Changing a nanobody against the pilus assembly protein PilZ

The target is PilZ from Gammaproteobacteria, possibly a single domain of the protein: MVDNDRRVHSRTALSAKVKVVHEQFGEFVFSTRDISDGGVFIVLNDEPFAPQLGDKVTVQVQGLPVPAPTLDMVVVRQTNDGFGLQFDQNDE

The starting binder is a nanobody: QVQLVESGGGLVQAGGSLRLSCAASGFTISPYAMAWYRQAPGKEREWVAAISKKGSRTKYADSVKGRFTISRDNAKNTVYLQMNSLKPEDTAVYYCYVNLEEDYWGQGTQVTVSA

In silico complex, binder last:
Amino acid sequence: MVDNDRRVHSRTALSAKVKVVHEQFGEFVFSTRDISDGGVFIVLNDEPFAPQLGDKVTVQVQGLPVPAPTLDMVVVRQTNDGFGLQFDQNDE
Amino acid sequence: QVQLVESGGGLVQAGGSLRLSCAASGFTISPYAMAWYRQAPGKEREWVAAISKKGSRTKYADSVKGRFTISRDNAKNTVYLQMNSLKPEDTAVYYCYVNLEEDYWGQGTQVTVSA
Repeated sequence: MVDNDRRVHSRTALSAKVKVVHEQFGEFVFSTRDISDGGVFIVLNDEPFAPQLGDKVTVQVQGLPVPAPTLDMVVVRQTNDGFGLQFDQNDE
Repeated sequence: QVQLVESGGGLVQAGGSLRLSCAASGFTISPYAMAWYRQAPGKEREWVAAISKKGSRTKYADSVKGRFTISRDNAKNTVYLQMNSLKPEDTAVYYCYVNLEEDYWGQGTQVTVSA
């Protein structure tokens, strides 16, 4: 089955540079590997970043012509490849 | 079972040095970044230092930069914290830390720096 009408949404891996700010570790610039409705996976190659589960971070996409908004996110898992971040679940 | 055991704490005069060790068992540390945290009485636990999984990159809290050195020996499954030029404000329980789908902490080792 081949479908030429492809919509770009959570199916596409997104490689972007993001600034991640943690209250204690400070700032890092990471690449993303994918984005979904629930969050983003950041790539951890050999960065010295070991936050706790549940730690809050702010995330800002880099390299845009105007500053991107900062997003409030939470560390929800670590694998040997990186960290999963989820949008902060505070009600708006 | 996953276990982290810190050792090497003690009482030292200001300006002195200590070397902490964190021996890991029940898992291999090599694929993970590792960190040291500390907690002074009545304060929140705070991050001190982190080391990348290969050990080629390190990062330090501003309060310890230039005085503390984190290192690792993946063959010995051990992480170290060399603490030089110690100050009374470094007095705390020091914890080794890793995230393995869950947070894992050692029981801590007490460091007390007298004036």

Residues are numbered sequentially along each chain, without an antibody numbering scheme. All structures and outcomes here are computed predictions, and none has been confirmed by experiment.

The site on the target is mostly loop. Its centre runs from Leu44 to Leu53 and includes the acidic Asp46 and Glu47, followed by the nonpolar Pro48, Phe49, Ala50 and Pro51. One neighbouring patch holds Gln24, Phe25 and Phe28, and another holds Gln78 to Asp81 along with Phe83.

At the start, the binder's CDR2 gathers around target Asp46, its CDR3 lies along target Ala50 to Leu53, and its framework residues Tyr37 and Trp47 rest on target Phe25. Each variant is built from the best design so far, the incumbent, and compared with it.

The first variant puts arginine in place of Ser56, a CDR2 residue that hydrogen bonds to target Asp46. When this change is introduced, predicted binding is left essentially unchanged. The arginine only grazes Asp46, and binder Arg57 loses its contact with target Glu47. The serine's bond seems dispensable, perhaps because other CDR2 residues also hold Asp46. The starting design remains the incumbent.

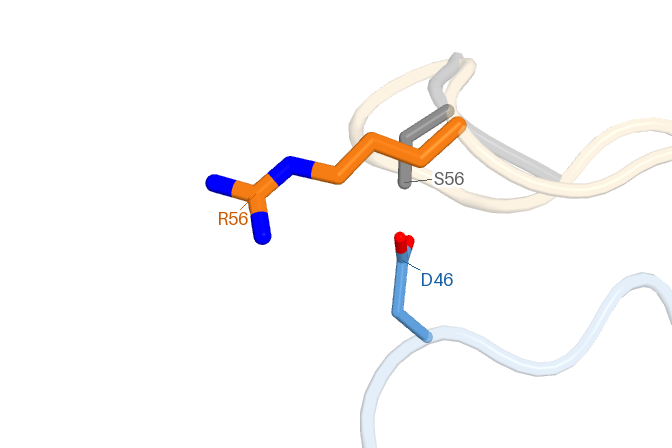
Arginine (orange) in place of binder Ser56 (gray), with target Asp46 (blue). Dashes in these pictures mark polar contacts in a single prediction; the text counts only contacts that most of the models share.

Next comes tryptophan in place of Asn99, which sits in CDR3 against target Leu53 and Gln78. Under this change, predicted affinity goes down sharply, and the variant is dropped. No reliable bound arrangement emerges, so there are no new contacts to read. A plausible inference is that the indole ring is too large for the space asparagine occupies.

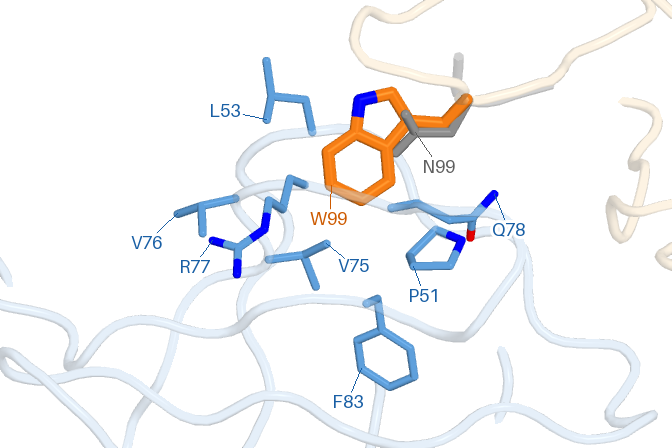
Tryptophan in place of binder Asn99, with target residues including Leu53, Gln78 and Phe83.

Another variant combines tryptophan in place of Ala33 in CDR1, glutamine in place of Ile51 in CDR2, and lysine in place of Asn99. The alanine lightly touches target Glu47, Phe49 and Ala50, the isoleucine brushes Pro48, and the asparagine meets Leu53 and Gln78. Once these changes are made, the binder is expected to grip far more loosely than the incumbent, which stays. The variant cannot be placed with confidence. Crowding is possible, but no single change can be blamed.

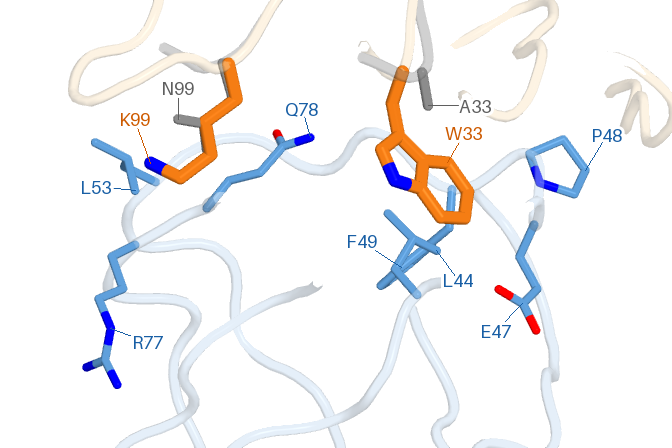
Lysine in place of Asn99 and tryptophan in place of Ala33, laid onto the earlier pose, with target Glu47, Phe49, Leu53 and Gln78.

Now take serine in place of Asn99, again the residue against target Leu53 and Gln78. When it is introduced, modelled binding is about the same, and asparagine is kept. Serine preserves both contacts and bonds to Gln78 through its backbone. Binder Pro31 gains contact with target Asn80 and binder Lys59 bonds to the backbone of target Phe25, while binder Tyr97 leaves target Ala50. A small polar residue apparently fits where tryptophan does not.

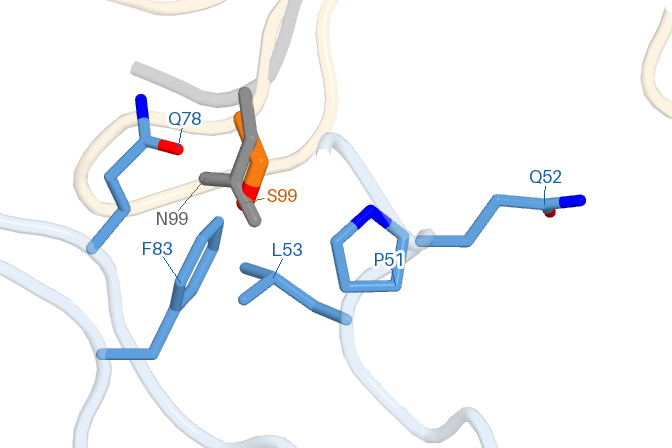
Serine in place of binder Asn99, with target residues including Leu53 and Gln78.

In CDR2, arginine goes in place of Ser52, which hydrogen bonds to target Asp46 and lies against both it and Glu47. Under this change, computed affinity falls steeply, so serine stays. No dependable complex is predicted. Although a positive charge looks suited to these acidic neighbours, there is probably too little room for so long a side chain.

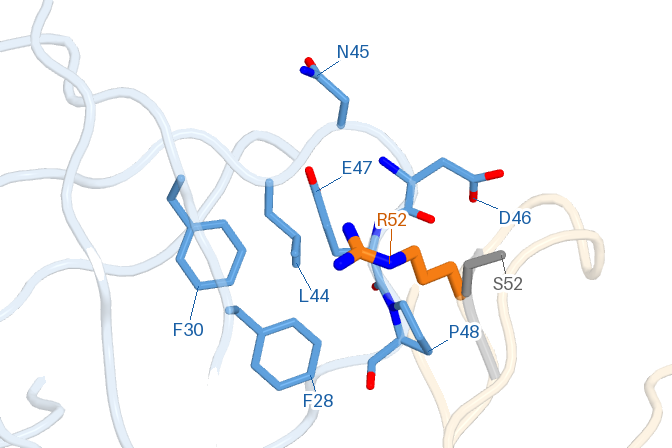
Arginine in place of binder Ser52, laid onto the earlier pose, with target Asp46, Glu47 and Pro48.

The next variant has threonine in place of Lys53, phenylalanine in place of Lys59, and leucine in place of Asp103. In CDR2, Lys53 bonds to the backbone of target Asn45 and, through its own backbone, to Asp46, while Lys59 lies on target Phe25, Phe28 and Pro48. In CDR3, Asp103 touches target Gln52 and Leu53 and bonds to the latter's backbone. With these changes made, the predicted grip is far looser, and none is kept. The binder's position is uncertain. Losing side chains that bond to the target backbone may matter, but the effects cannot be separated.

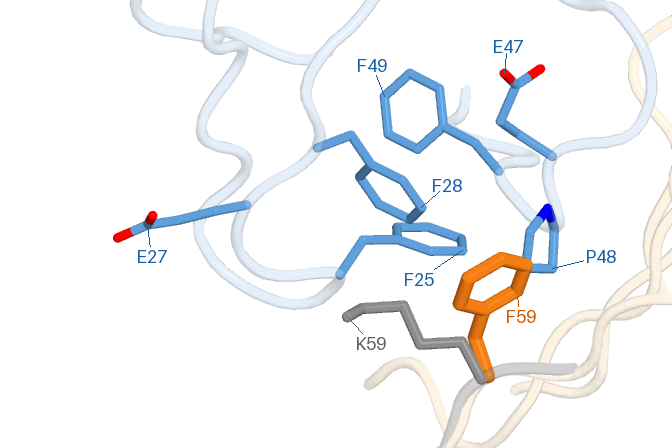
Phenylalanine in place of binder Lys59, laid onto the earlier pose, with target Phe25, Phe28 and Pro48.

Consider threonine in place of Ala33, lysine in place of Tyr97, and isoleucine in place of Leu100. The alanine only skims the target's central loop. In CDR3, the tyrosine lies along target Ala50, Pro51 and Gln52 and bonds to the Pro51 backbone, while the leucine has no steady contact. When these changes are introduced, predicted binding improves, and the variant becomes the incumbent.

Thr33 rests on target Pro48 and Ala50. Lys97 bonds to the backbone of target Ala50 and Pro51 and still touches Gln52, while Ile100 finds no steady partner. Binder Lys53 gains a bond to the target Leu44 backbone, though binder Ala50 and Ser52 lose contact with target Phe25 and Glu47, respectively. Threonine may fill a small gap, and lysine's amino group suits exposed backbone carbonyls, but this comparison credits only the set.

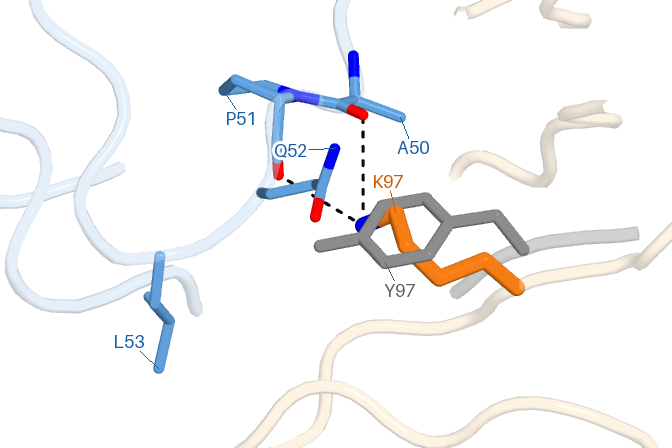
Lysine in place of binder Tyr97, with target Ala50, Pro51, Gln52 and Leu53.

In CDR1, serine goes in place of Tyr32, which leans on target Asn80. Under this change, predicted affinity goes up, and serine is carried forward. It forms a hydrogen bond to Asn80, suggesting that this polar residue is better served by a short hydroxyl side chain than by an aromatic ring.

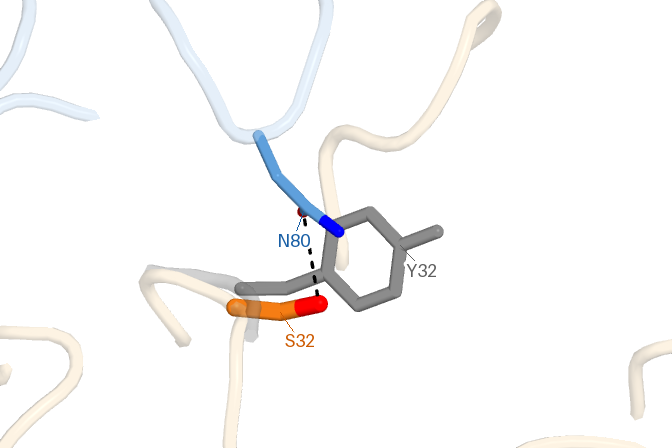
Serine in place of binder Tyr32, with target Asn80.

Next are aspartate in place of Ser52, asparagine in place of Lys53, and phenylalanine in place of Glu102. The serine bonds to target Asp46, the lysine reaches the backbone of target Leu44, Asn45 and Asn80, and the glutamate, in CDR3, grazes target Leu53. Once these changes are made, the binder is expected to hold far more loosely, so the incumbent stands. No trustworthy pose results. Repulsion between the new aspartate and Asp46 is a candidate cause, as is the loss of lysine's reach.

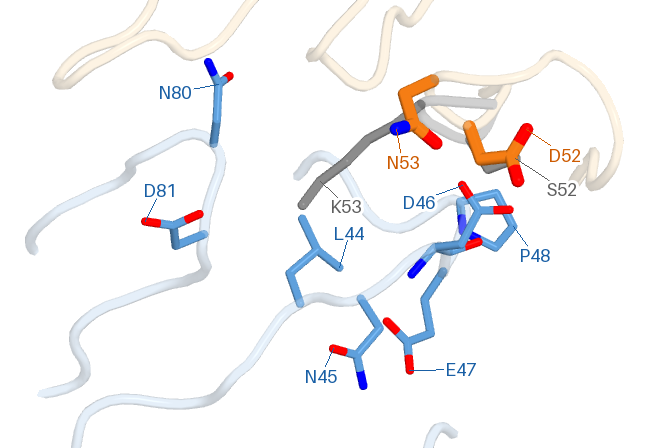
Asparagine in place of Lys53 and aspartate in place of Ser52, laid onto the earlier pose, with target Leu44, Asn45, Asp46 and Asn80.

Lysine in place of Ser56 removes a hydroxyl that bonds to target Asp46. When it is introduced, predicted binding hardly moves, and the change is not kept. Like arginine earlier, lysine makes only glancing contact with Asp46. This position seems to tolerate long basic side chains without profiting from their charge.

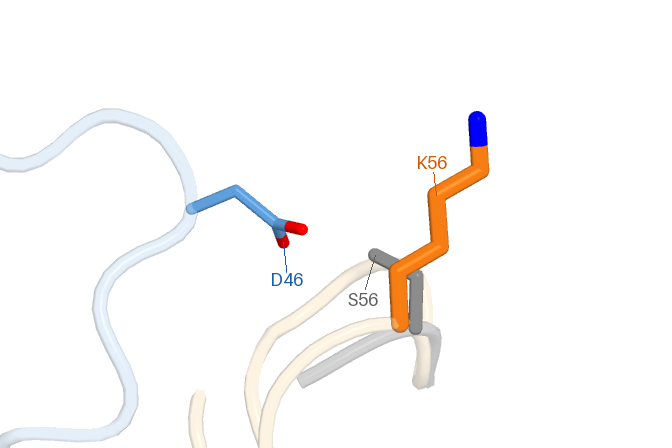
Lysine in place of binder Ser56, with target Asp46.

Now tyrosine goes in place of Glu102, which scarcely reaches target Leu53. Under this change, modelled affinity rises, giving a new incumbent. The tyrosine itself merely brushes target Gln78. Elsewhere, binder Asn99 trades its contact with Gln78 for one with target Ala50 and a bond to the Phe49 backbone, and binder Lys53 settles against target Asn45. Binder Lys97 loses its bond to target Ala50, and binder Asp103 its contact with target Gln52. The benefit may come indirectly from how CDR3 sits, but the contacts do not clearly explain it.

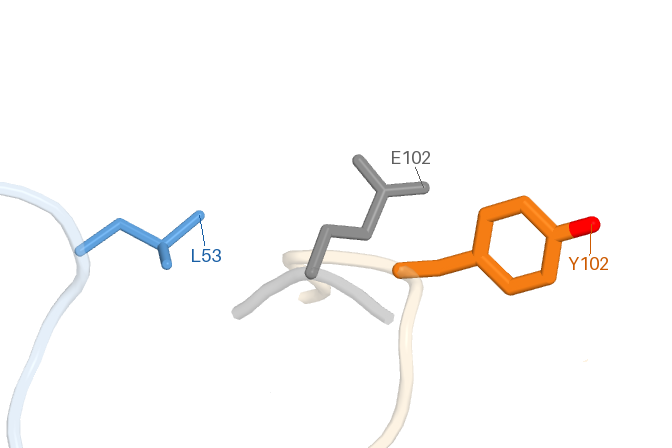
Tyrosine in place of binder Glu102, with target Leu53.

Glycine in place of Ser52 removes a side chain that touches and bonds to target Asp46. Once it is made, the binder is predicted to grip about as tightly as the incumbent, which is retained. Glycine lightly touches target Asp46, Glu47 and Pro48. Binder Arg57 comes against Asp46 and Glu47, possibly compensating, while binder Lys53 loses its bond to target Asn45. Smallness appears to matter more at position 52 than the hydroxyl does.

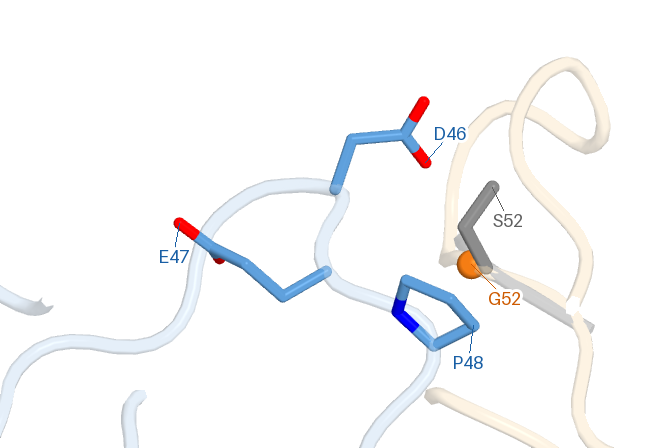
Glycine in place of binder Ser52, with target Asp46, Glu47 and Pro48.

Another variant carries leucine in place of Pro31, histidine in place of Lys53, and tyrosine in place of Gly55. The CDR1 proline rests on target Asn80, the lysine bonds to the backbone of target Leu44, Asn45 and Asn80, and the CDR2 glycine has no stable contact. When these are introduced, predicted binding is greatly weakened, and the variant is set aside.

Leu31 scarcely meets Asn80, and His53 keeps only the bond from its own backbone to target Asp46. Tyr55 touches and bonds to Asp46, and binder Arg57 gains a salt bridge to target Glu47, but binder Ser56, Lys97 and Asn99 lose hydrogen bonds. The vanished lysine network is a likely contributor, although it is not tested alone.

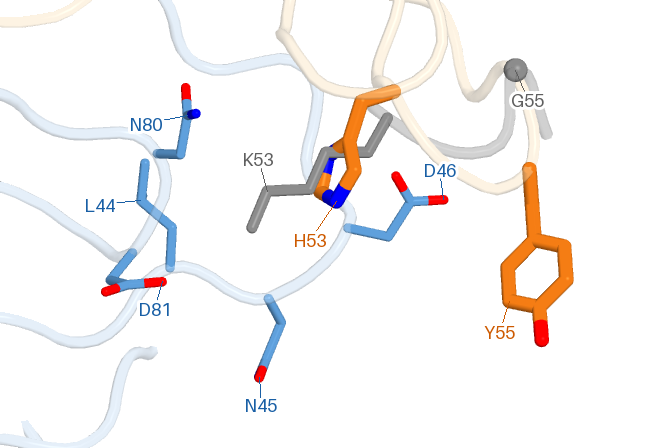
Histidine in place of Lys53 and tyrosine in place of Gly55, with target Leu44, Asn45, Asp46 and Asn80.

Leucine in place of Ile100 restores the starting residue at a position whose backbone now bonds to target Gln78. Under this change, computed affinity goes down, so isoleucine stays. The backbone bond survives, and binder Asp103 gains bonds to target Gln78 and the Leu53 backbone, but binder Glu101 loses contact with target Thr79. This isolates a benefit of isoleucine in the present design. Its branching close to the backbone may help shape CDR3.

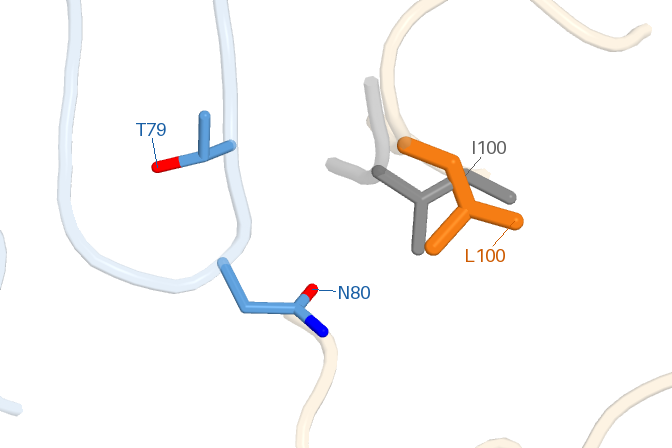
Leucine in place of binder Ile100, with target Thr79 and Asn80.

Arginine in place of Ser52 is now tried on the current incumbent, where the serine still bonds to target Asp46. Once it is made, the expected grip is far looser, and serine is kept. Again the binder finds no convincing placement. Since glycine is tolerated, arginine's bulk is a likelier cause than the missing hydroxyl.

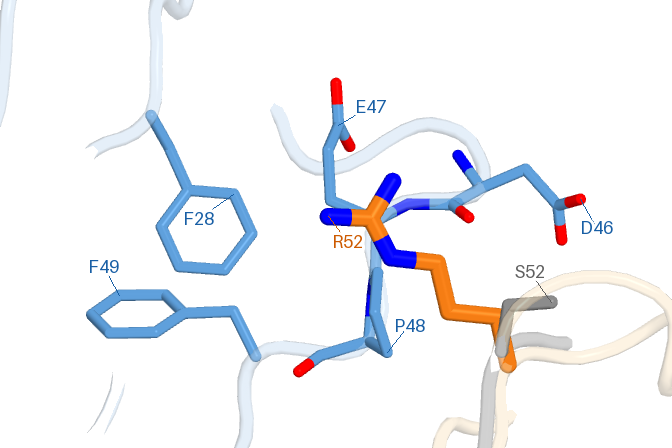
Arginine in place of binder Ser52, laid onto the earlier pose, with target Phe28 and Asp46 to Phe49.

In CDR1, phenylalanine goes in place of Thr33, which sits against target Pro48. When it is introduced, modelled binding is much weaker, and the change is discarded. The complex is too uncertain to show contacts. Alanine and threonine both fit here, whereas phenylalanine and the earlier tryptophan-containing variant fare badly, which suggests a tight space.

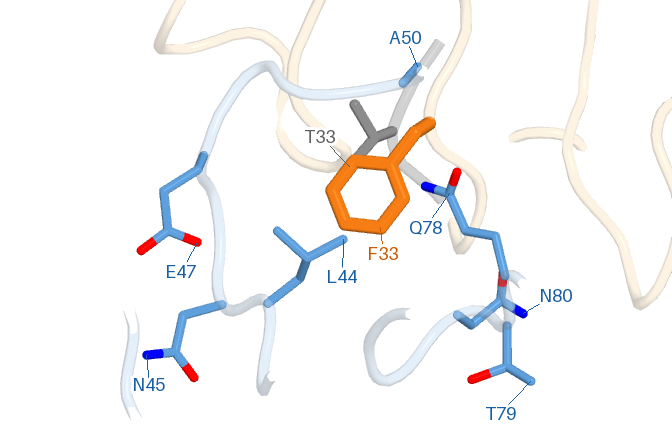
Phenylalanine in place of binder Thr33, laid onto the earlier pose, with target Leu44, Glu47, Ala50 and Asn80.

Next come lysine in place of Arg57, arginine in place of Lys59, and arginine in place of Lys97. Arg57 touches target Pro48. Lys59 lies on target Phe25, Phe28 and Pro48 and bonds to the Phe25 backbone, while Lys97 runs along target Ala50 to Gln52 and bonds to Gln78. Under these changes, predicted affinity drops steeply, and the incumbent stays.

Lys57 still touches Pro48, and Arg59 keeps the backbone bond but no longer lies against Phe25. Arg97 bonds to the backbone of target Ala50 and Pro51, giving up the lysine's packing and its Gln78 bond. Binder Asn99 also loses its hold on target Phe49 and Ala50. Charge is conserved throughout, so side-chain shape probably matters, though the responsible position is unknown.

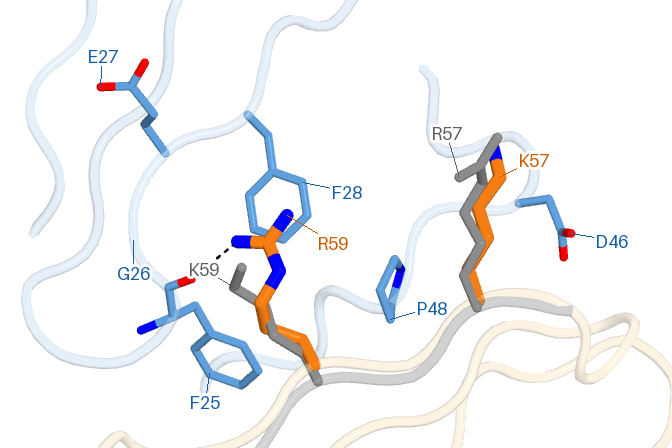
Arginine in place of Lys59 and lysine in place of Arg57, with target Phe25, Phe28, Asp46 and Pro48.

Take tyrosine in place of Arg57, tyrosine in place of Lys97, and phenylalanine in place of Asn99. The arginine meets target Pro48, and the lysine meets target Ala50 to Gln52 and Gln78. The asparagine touches target Ala50 and Phe83 and bonds to the backbone of Phe49 and Asn80. Once these changes are made, the binder is predicted to grip far more loosely, and they are not adopted. No reliable pose is found. A ring at position 99 may crowd the site, as suspected for tryptophan, but the other changes could contribute.

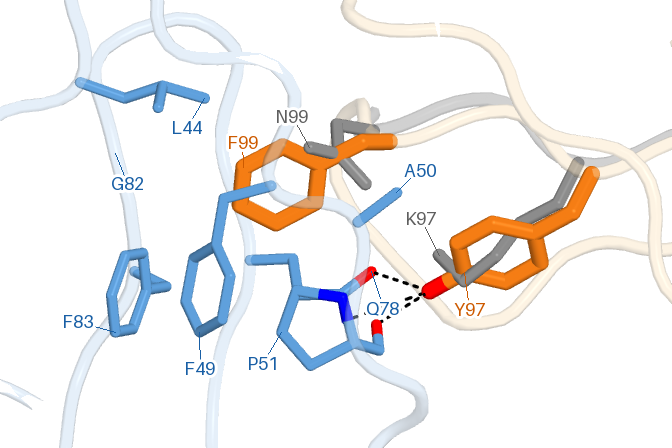
Phenylalanine in place of Asn99 and tyrosine in place of Lys97, with target Phe49, Ala50, Pro51, Gln78 and Phe83.

The best design overall carries serine in place of Tyr32, threonine in place of Ala33, lysine in place of Tyr97, isoleucine in place of Leu100, and tyrosine in place of Glu102. It is predicted to bind far better than the starting nanobody, and its interface is modelled with confidence.

Its sequence is: QVQLVESGGGLVQAGGSLRLSCAASGFTISPSTMAWYRQAPGKEREWVAAISKKGSRTKYADSVKGRFTISRDNAKNTVYLQMNSLKPEDTAVYYCKVNIEYDYWGQGTQVTVSA

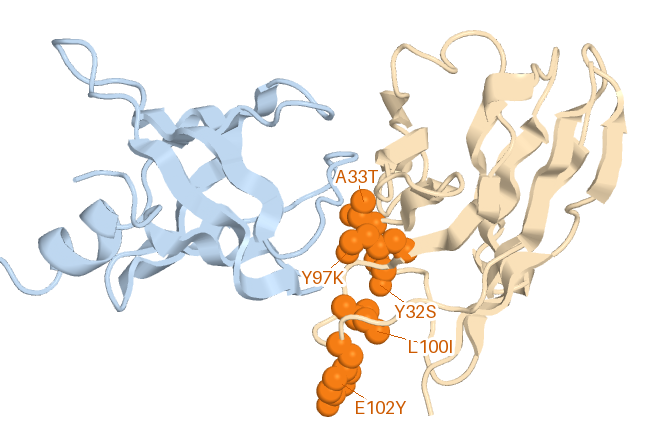
The final complex, with the target pale blue, the binder pale orange, and side chains that differ from the start as orange spheres.

The predictions favor a binder that meets this target's loop backbone with polar groups. Binder Lys53 reaches target Leu44, Asn45 and Asn80, while neighbouring CDR2 residues surround Asp46. Binder Trp47 and Lys59 cover the patch around target Phe25, and binder Lys97 and Asn99 link the central loop to target Gln78 and Asn80. Lysine looks well suited to positions 53, 59 and 97, although that evidence comes only from combined changes.

Single changes in the binder favor serine over tyrosine at 32, isoleucine over leucine at 100, and tyrosine over glutamate at 102, the last with little direct contact. Positions 33, 52 and 99 appear to need compact side chains, while 56 is more forgiving. The predictions argue against aromatic rings at 33 or 99, against arginine at 52, and against adding positive charge simply because an acidic target residue is nearby.